Tuning a nanobody against a HAF-family extracellular repeat

The starting design is a nanobody that sits on the strands of an extracellular HAF-family repeat from Kibdelosporangium aridum, mainly through its CDR3 loop.

Target sequence: MITGTVQQGSVSYAVRWERNGSITKLDALPGGQSAEGTEINDTGMIVGWSLDAGGESRPVRWAADGSVTDLGVLRGHVWGYAEAVSNNGMAVGRSIGTNVRGVRWSR

Starting nanobody: QVQLVESGGGSVQAGGSLRLSCAASGNASRIKLMGWFRQGPGKEREGVASIILGDGSTYYTDSVKGRFTISQDNAKNTIYLQMNSLKPEDTAMYFCAGHFVPFKGAIYPPLFAYWGRGTQVTVSS

Predicted complex (target, then binder):
């Protein structure tokens, strides 16, 4: 399984290419216009970013069933994105506001 | 494996104009945010302008508003900085930078992931 992005004009969608060759579209956060899957693990969990309804980038995780979770950012921060995910479901990425911090998210 | 290459720098007298270009190559299709930065003599690198390549929205630092225009061409992987009414304080090394996440309004240097080598702009009085 691999993850990636499909672009159509100004909008992008996160996708998962399944082992059987089918494509699964991964929903952005509610009201979000665009999203991107950055890394996938062996269980089909994907991490990356999604815009929220306000157009701000949020760190997100997609479960194997495609459901999206906003991973959150540090208190006082505005933006984030996930960079990597382990096979046990731990994610790492960035939280951004007045500074840029490396963060991790537990399963 | 993204390369950013600036061009168009040079010397000009105050009141003049220059147009900078930045071409992105390599795995550049993932870039969603690009911007221009500058570092003057004895100063820290500062943000000048940024653009979201998807929707074309732009942001400018106050000192260049009304004088500088950031834009992109049809390729989406090239941006420009049109600099009009140049002043001696605009003298700096100008850098192109990029990121794969579309942070609106971002001109904070530590946020950007990819950097060019810079092009010199010198404005004489």
């Amino acid at each position: 399984m691999i993850t990636g992005t499909v672009q159509q004009g100004s909008v992008s969608y996160a996708v998962r290419w399944e082992r059987n060759g089918s494509i699964t579209k991964l929903d952005a956060l509610p009201g979000g216009q665009s999203a991107e899957g950055t890394e996938i693990n062996d269980t089909g969990m994907i991490v990356g970013w999604s815009l929220d309804a306000g157009g701000e980038s949020r760190p997100v995780r997609w479960a194997a069933d495609g459901s999206v979770t906003d991973l959150g950012v540090l208190r006082g921060h505005v933006w984030g994105y996930a960079e990597a995910v382990s096979n046990n479901g731990m994610a790492v990425g960035r939280s951004i506001g007045t500074n840029v911090r490396g963060v991790r998210w537990s399963r | 494996q993204v390369q950013l290459v600036e061009s168009g720098g040079g010397s000009v007298q105050a009141g003049g104009s220059l147009r900078l270009s930045c071409a992105a190559s390599g795995n550049a299709s993932r870039i969603k945010l690009m911007g221009w930065f500058r570092q003057g003599p004895g100063k820290e690198r500062e943000g000048v302008a940024s653009i979201i390549l998807g929707d074309g929205s732009t942001y400018y630092t106050d000192s260049v508003k009304g004088r500088f225009t950031i834009s992109q061409d049809n390729a989406k992987n090239t941006i420009y900085l049109q600099m009009n009414s140049l002043k001696p304080e605009d003298t700096a090394m100008y850098f192109c930078a990029g990121h794969f996440v579309p942070f609106k309004g971002a001109i904070y240097p530590p946020l950007f992931a990819y950097w060019g080598r810079g092009t010199q702009v010198t404005v004489s009085s």

Numbering is sequential along each chain, not by an antibody scheme. The binder's His99, Phe100, Val101, Pro102, Phe103, Ala106 and Leu111 cover a largely aromatic patch around target Trp49, Trp79, Tyr81 and Ile96. Binder Tyr108 lies against target Asn99 and Val100, while Arg30 in CDR1 forms a salt bridge with target Glu36.

All structures and effects here are computed predictions, and none has been confirmed by experiment. Each step makes two substitutions in the current lead, the best binder so far, and is compared with it.

1. With D55S and F103W, the predicted effect is strongly negative. Binder Asp55 in CDR2 only grazes target Ser10, whereas Phe103 nestles among target Ser57, Trp79, Tyr81 and Ile96. Tryptophan may be too bulky there, but the variant has no reliable pose to check.

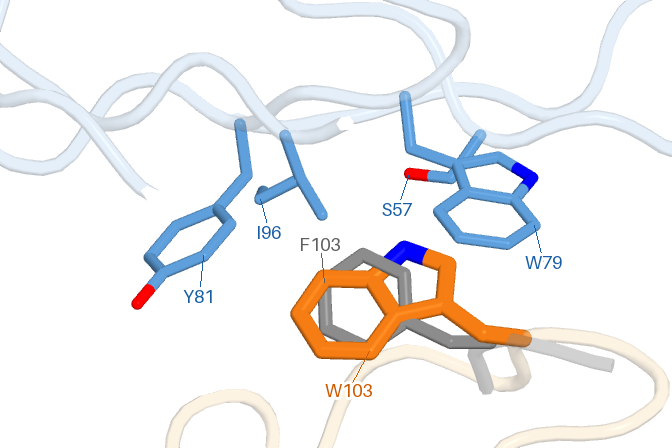
F103W beside target Ser57, Trp79, Tyr81 and Ile96, with the old side chain gray, the new one orange and target residues blue. Only one of the repeated predictions is pictured each time, with dashes for its possible hydrogen bonds; some don't hold up in repeat predictions, and the text doesn't count them.

2. R30W plus A106I is predicted to destabilize the complex greatly. Tryptophan cannot reproduce Arg30's salt bridge to target Glu36, and isoleucine may crowd target Trp79, where the small Ala106 rests. Either could explain why the binder's placement becomes uncertain.

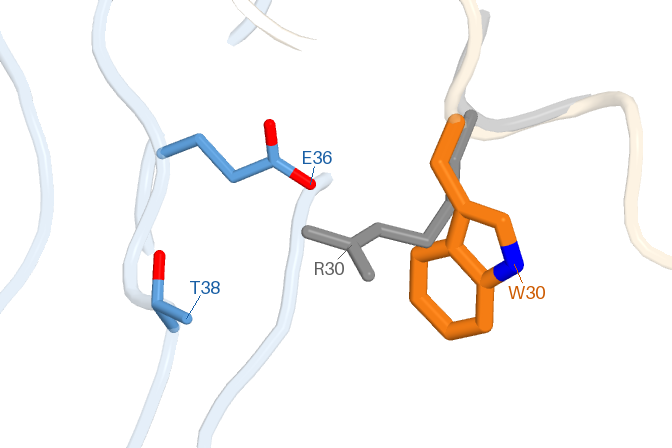
R30W, overlaid on the earlier pose, with target Glu36 and Thr38.

3. For K32Y and Y108P, the predicted effect is sharply negative. Binder Lys32 lightly brushes target Gln7 and Glu36, and Tyr108 leans on target Asn99 and Val100. No dependable pose emerges; plausibly, proline distorts CDR3 as well as removing an aromatic surface.

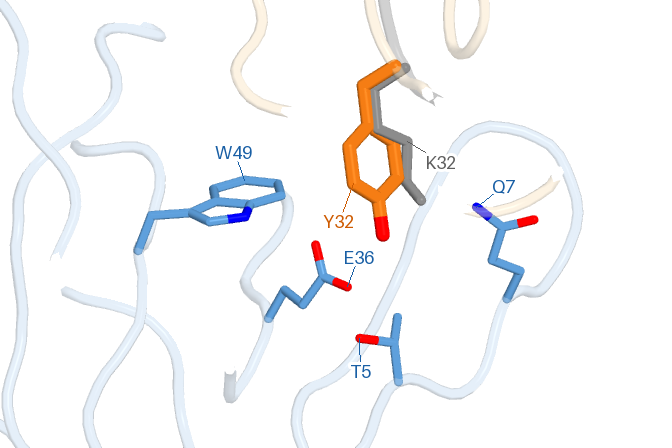
K32Y, overlaid on the earlier pose, with target Thr5, Gln7, Glu36 and Trp49.

4. K104E and Y108Q are predicted to destabilize the complex severely. One reverses a charge at the fringe of target Gly55 and Trp79; the other removes the ring lying against target Asn99 and Val100. Without a credible pose the cause is unresolved, and the starting design remains the current lead.

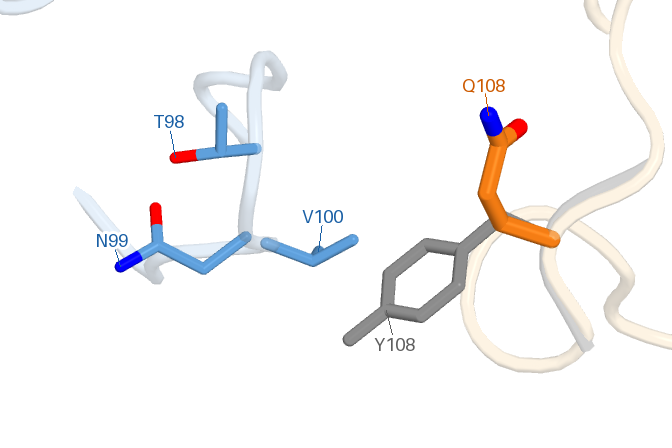
Y108Q, overlaid on the earlier pose, with target Thr98, Asn99 and Val100.

5. P102I and L111I are predicted to stabilize the complex. Binder Ile102 keeps proline's contact with target Trp49, reaches target Leu51 and makes a backbone hydrogen bond to target Ser57. Ile111 touches target Trp79 and Ile96 as leucine did. The added contacts suggest position 102 contributes more, though it is not tested alone. Both substitutions enter the current lead.

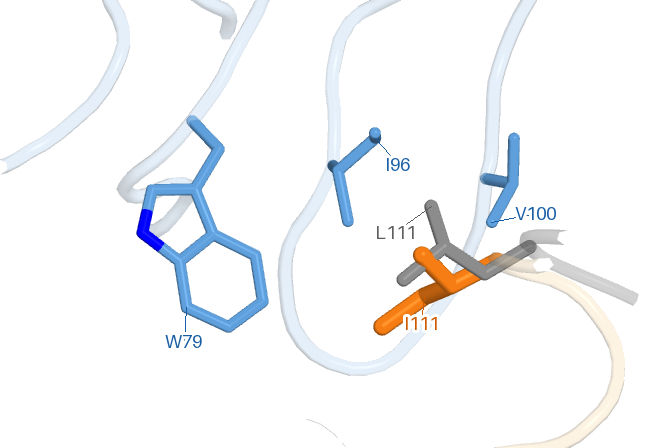
L111I with target Trp79, Ile96 and Val100.

6. The predicted effect of G54D with P110L is negative. Binder Asp54 merely skims target Gln7, Ser10, Ser12 and Ser34. Leu110 meets target Asn99 and Val100, which proline scarcely approached, but binder Ala106 loses target Trp79. Perhaps replacing the proline shifts CDR3, trading a central contact for peripheral ones.

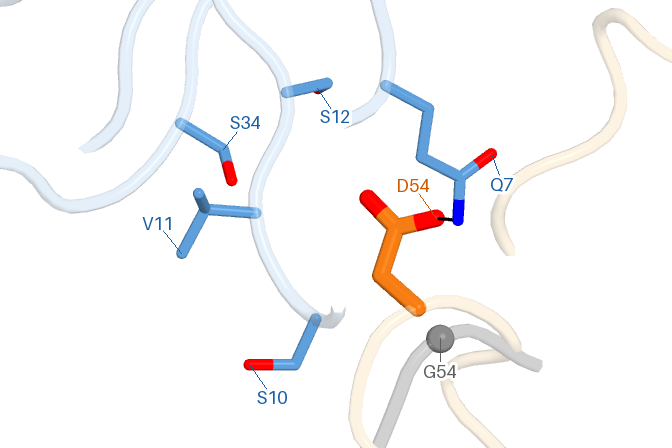
G54D with target Gln7, Ser10, Val11, Ser12 and Ser34.

7. V101F and P110M have a strongly negative predicted effect, and the binder finds no convincing position. Val101 fits against target Trp49 and Tyr81, where phenylalanine may lack room. As in step 6, the binder also loses Pro110, which hardly meets target Val100 but may shape the loop.

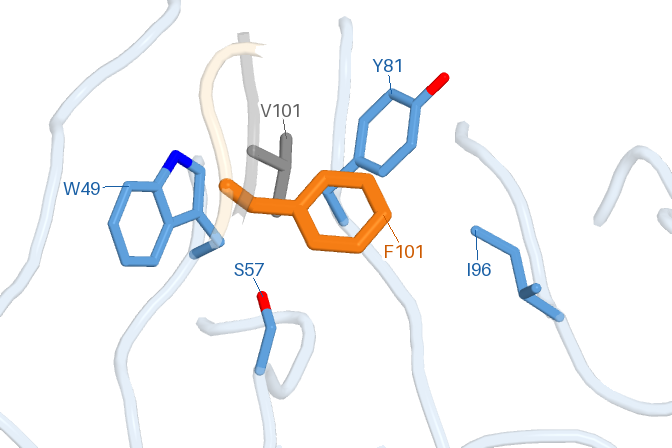
V101F with target Trp49, Ser57, Tyr81 and Ile96.

8. Together, F103L and Y108V are predicted to destabilize the complex greatly. The binder gives up the Phe103 ring in the aromatic patch, along with Tyr108, which in the current lead hydrogen-bonds to the backbone of target Thr98. Valine's side chain cannot make that bond, but no trustworthy pose shows which loss matters.

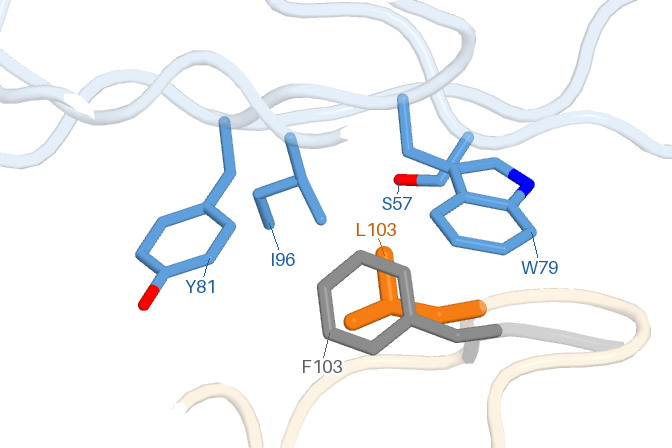
F103L with target Ser57, Trp79, Tyr81 and Ile96.

9. For H99D with I111L, the predicted effect is heavily negative, and the binding mode is unsettled. Leu111 already sat against target Trp79 and Ile96 in the starting design, so suspicion falls on position 99. Binder His99 both hydrogen-bonds to target Tyr81 and lies against it, a dual role that a short, charged aspartate may not fill.

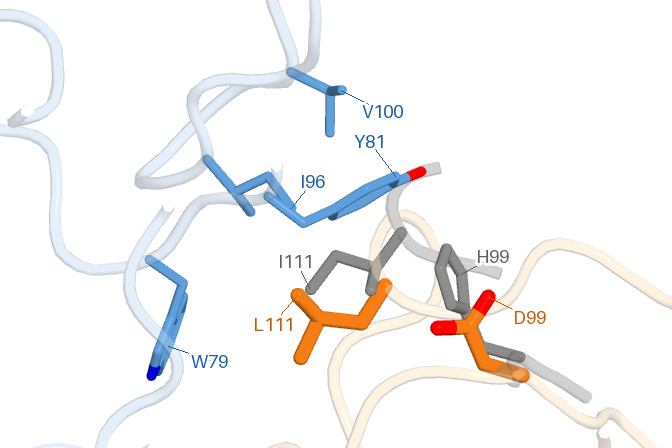
I111L and H99D with target Trp79, Tyr81, Ile96 and Val100.

10. K32R and G54S have a positive predicted effect. In the current lead, binder Lys32 already forms a salt bridge with target Glu36; arginine retains it and adds close packing. Ser54 settles against target Ser10, which glycine only grazed. Both seem to tighten existing contacts, and both are carried forward.

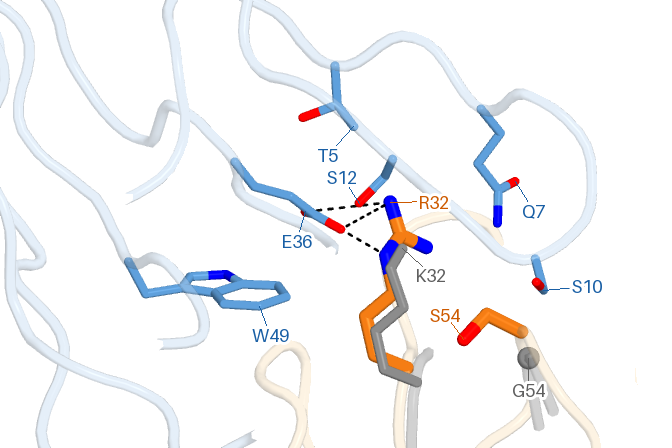
K32R and G54S with target Thr5, Gln7, Ser10, Ser12, Glu36 and Trp49.

11. I107L with A113D is predicted to stabilize the complex. Neither original binder residue holds a lasting contact with the target, nor does Leu107, but Asp113 forms a salt bridge with target Arg94. This charge pair is the likely gain, apparently outweighing binder Phe100's lost contact with target Tyr81. The variant becomes the current lead.

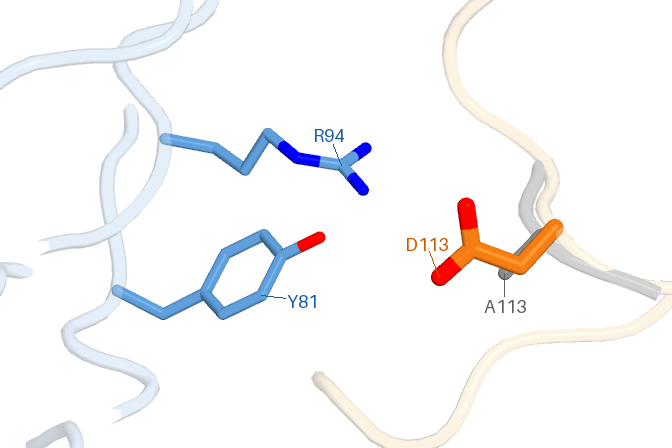
A113D with target Tyr81 and Arg94.

12. With Y108W and D113E, the predicted effect is strongly negative. Binder Trp108 spreads over target Thr98, Asn99 and Val100 but loses tyrosine's hydrogen bond. Glu113 drops the bridge to target Arg94 and only brushes target Tyr81. Binder Phe100 regains that tyrosine, while Ser54 leaves target Ser10. Keeping the charge seems insufficient when side-chain length changes.

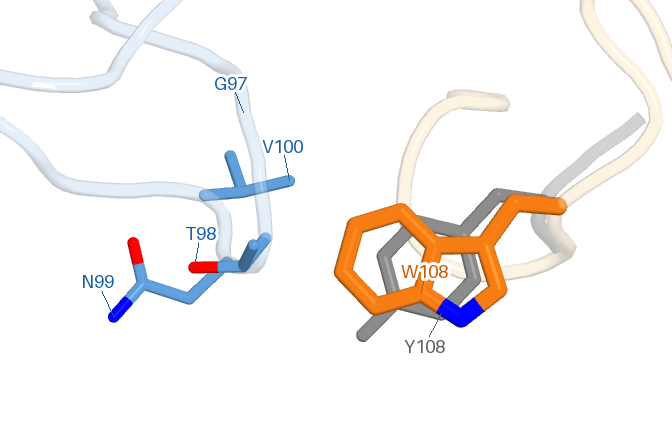
Y108W with target Gly97, Thr98, Asn99 and Val100.

13. H99F and D113W are predicted to destabilize the complex severely. Phenylalanine cannot supply histidine's hydrogen bond to target Tyr81, and tryptophan cannot form a salt bridge with target Arg94. Losing both polar anchors may be why no reliable pose is found.

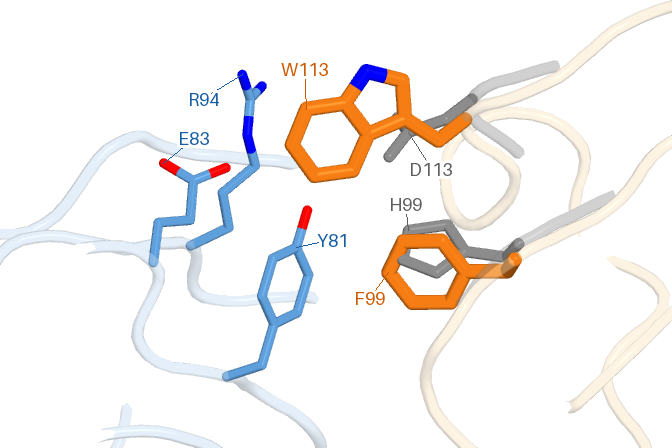
D113W and H99F with target Tyr81, Glu83 and Arg94.

14. The predicted effect of F103L plus A106L is strongly negative. Binder Leu103 retains target Trp79 and Ile96 but not Ser57 or Tyr81, and Leu106 leaves target Trp79. The binder's His99 and Ile102 also lose their hydrogen bonds, and Ile111 slips off target Trp79. As in step 2, a larger residue at 106 may displace the loop.

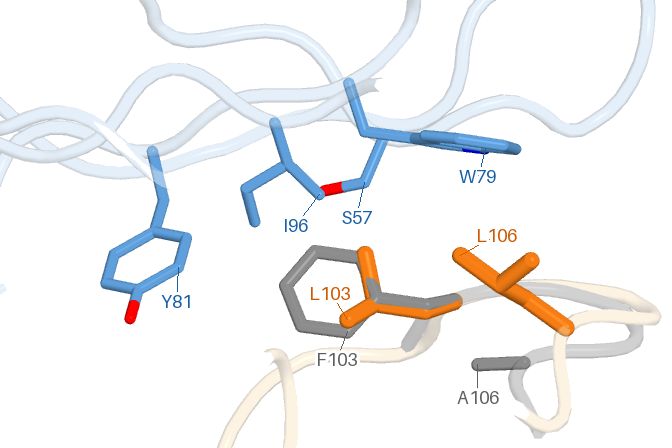
F103L and A106L with target Ser57, Trp79, Tyr81 and Ile96.

15. R32Y with F103L is predicted to destabilize the complex. Binder Tyr32 rests against target Glu36 and Trp49 but forfeits the salt bridge, and Leu103 keeps only target Trp79. Binder Lys104 leaves target Gly55. New contacts from binder Phe100 to target Tyr81, and from binder Tyr108 to target Val100, apparently fail to compensate.

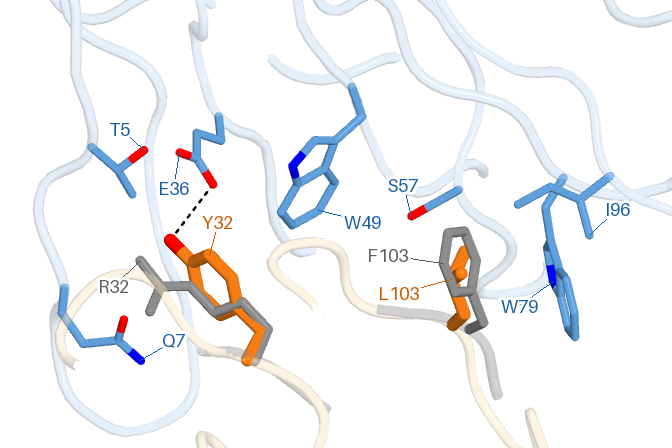
F103L and R32Y with target Thr5, Gln7, Glu36, Trp49, Ser57, Trp79 and Ile96.

16. For F103L and Y108K, the predicted effect is essentially neutral, and the current lead stays. Binder Leu103 again keeps only target Trp79, while Lys108 loses the hydrogen bond and just skims target Gly97 and Thr98. Against target Tyr81, binder Phe100 gains packing and His99 loses it. The contacts do not explain this tolerance, which cautions against blaming F103L alone for steps 8, 14 and 15.

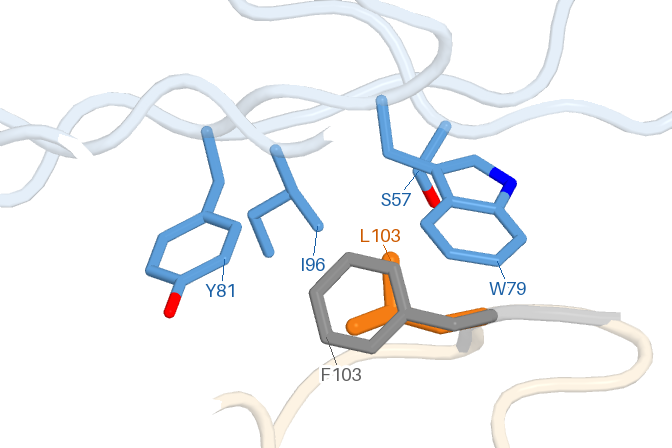
F103L with target Ser57, Trp79, Tyr81 and Ile96.

The best design overall comes from step 11 and carries K32R, G54S, P102I, I107L, L111I and A113D. It is predicted to bind far better than the start, with a confidently modelled interface.

Final nanobody: QVQLVESGGGSVQAGGSLRLSCAASGNASRIRLMGWFRQGPGKEREGVASIILSDGSTYYTDSVKGRFTISQDNAKNTIYLQMNSLKPEDTAMYFCAGHFVIFKGALYPPIFDYWGRGTQVTVSS

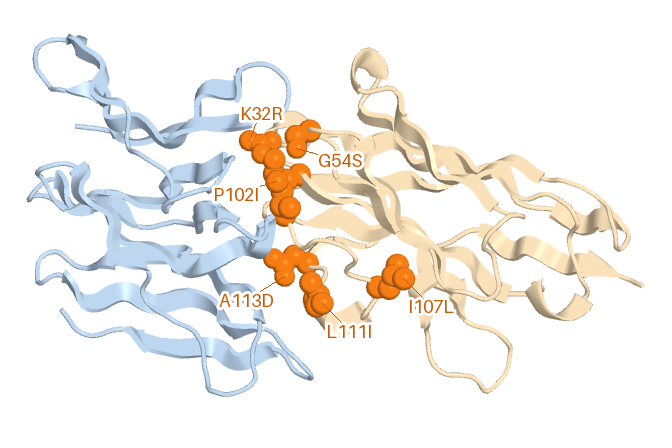
The whole final complex, with the target pale blue, the binder pale orange and side chains that differ from the start as orange spheres.

What does this target want? The predictions favor a close-fitting, hydrophobic CDR3 over its aromatic patch: binder Val101 on target Trp49 and Tyr81, Ile102 on target Trp49 and Leu51, a small Ala106 on target Trp79, and Ile111 on target Trp79 and Ile96. Binder Phe103 spans the patch and Tyr108 hydrogen-bonds to target Thr98, although step 16 suggests neither is indispensable.

Around this core, the predictions favor matched polar partners: binder Arg32 for target Glu36, Asp113 for target Arg94, His99 for target Tyr81 and a compact Ser54 for target Ser10. Binder Lys104 adds a hydrogen bond to the backbone of target Gly54.

They disfavor extra bulk at binder positions 101, 103 and 106, replacing His99 or Pro110, lengthening Asp113, and exchanging salt bridges for aromatic rings. Because substitutions always come in pairs, each single-position preference remains an inference.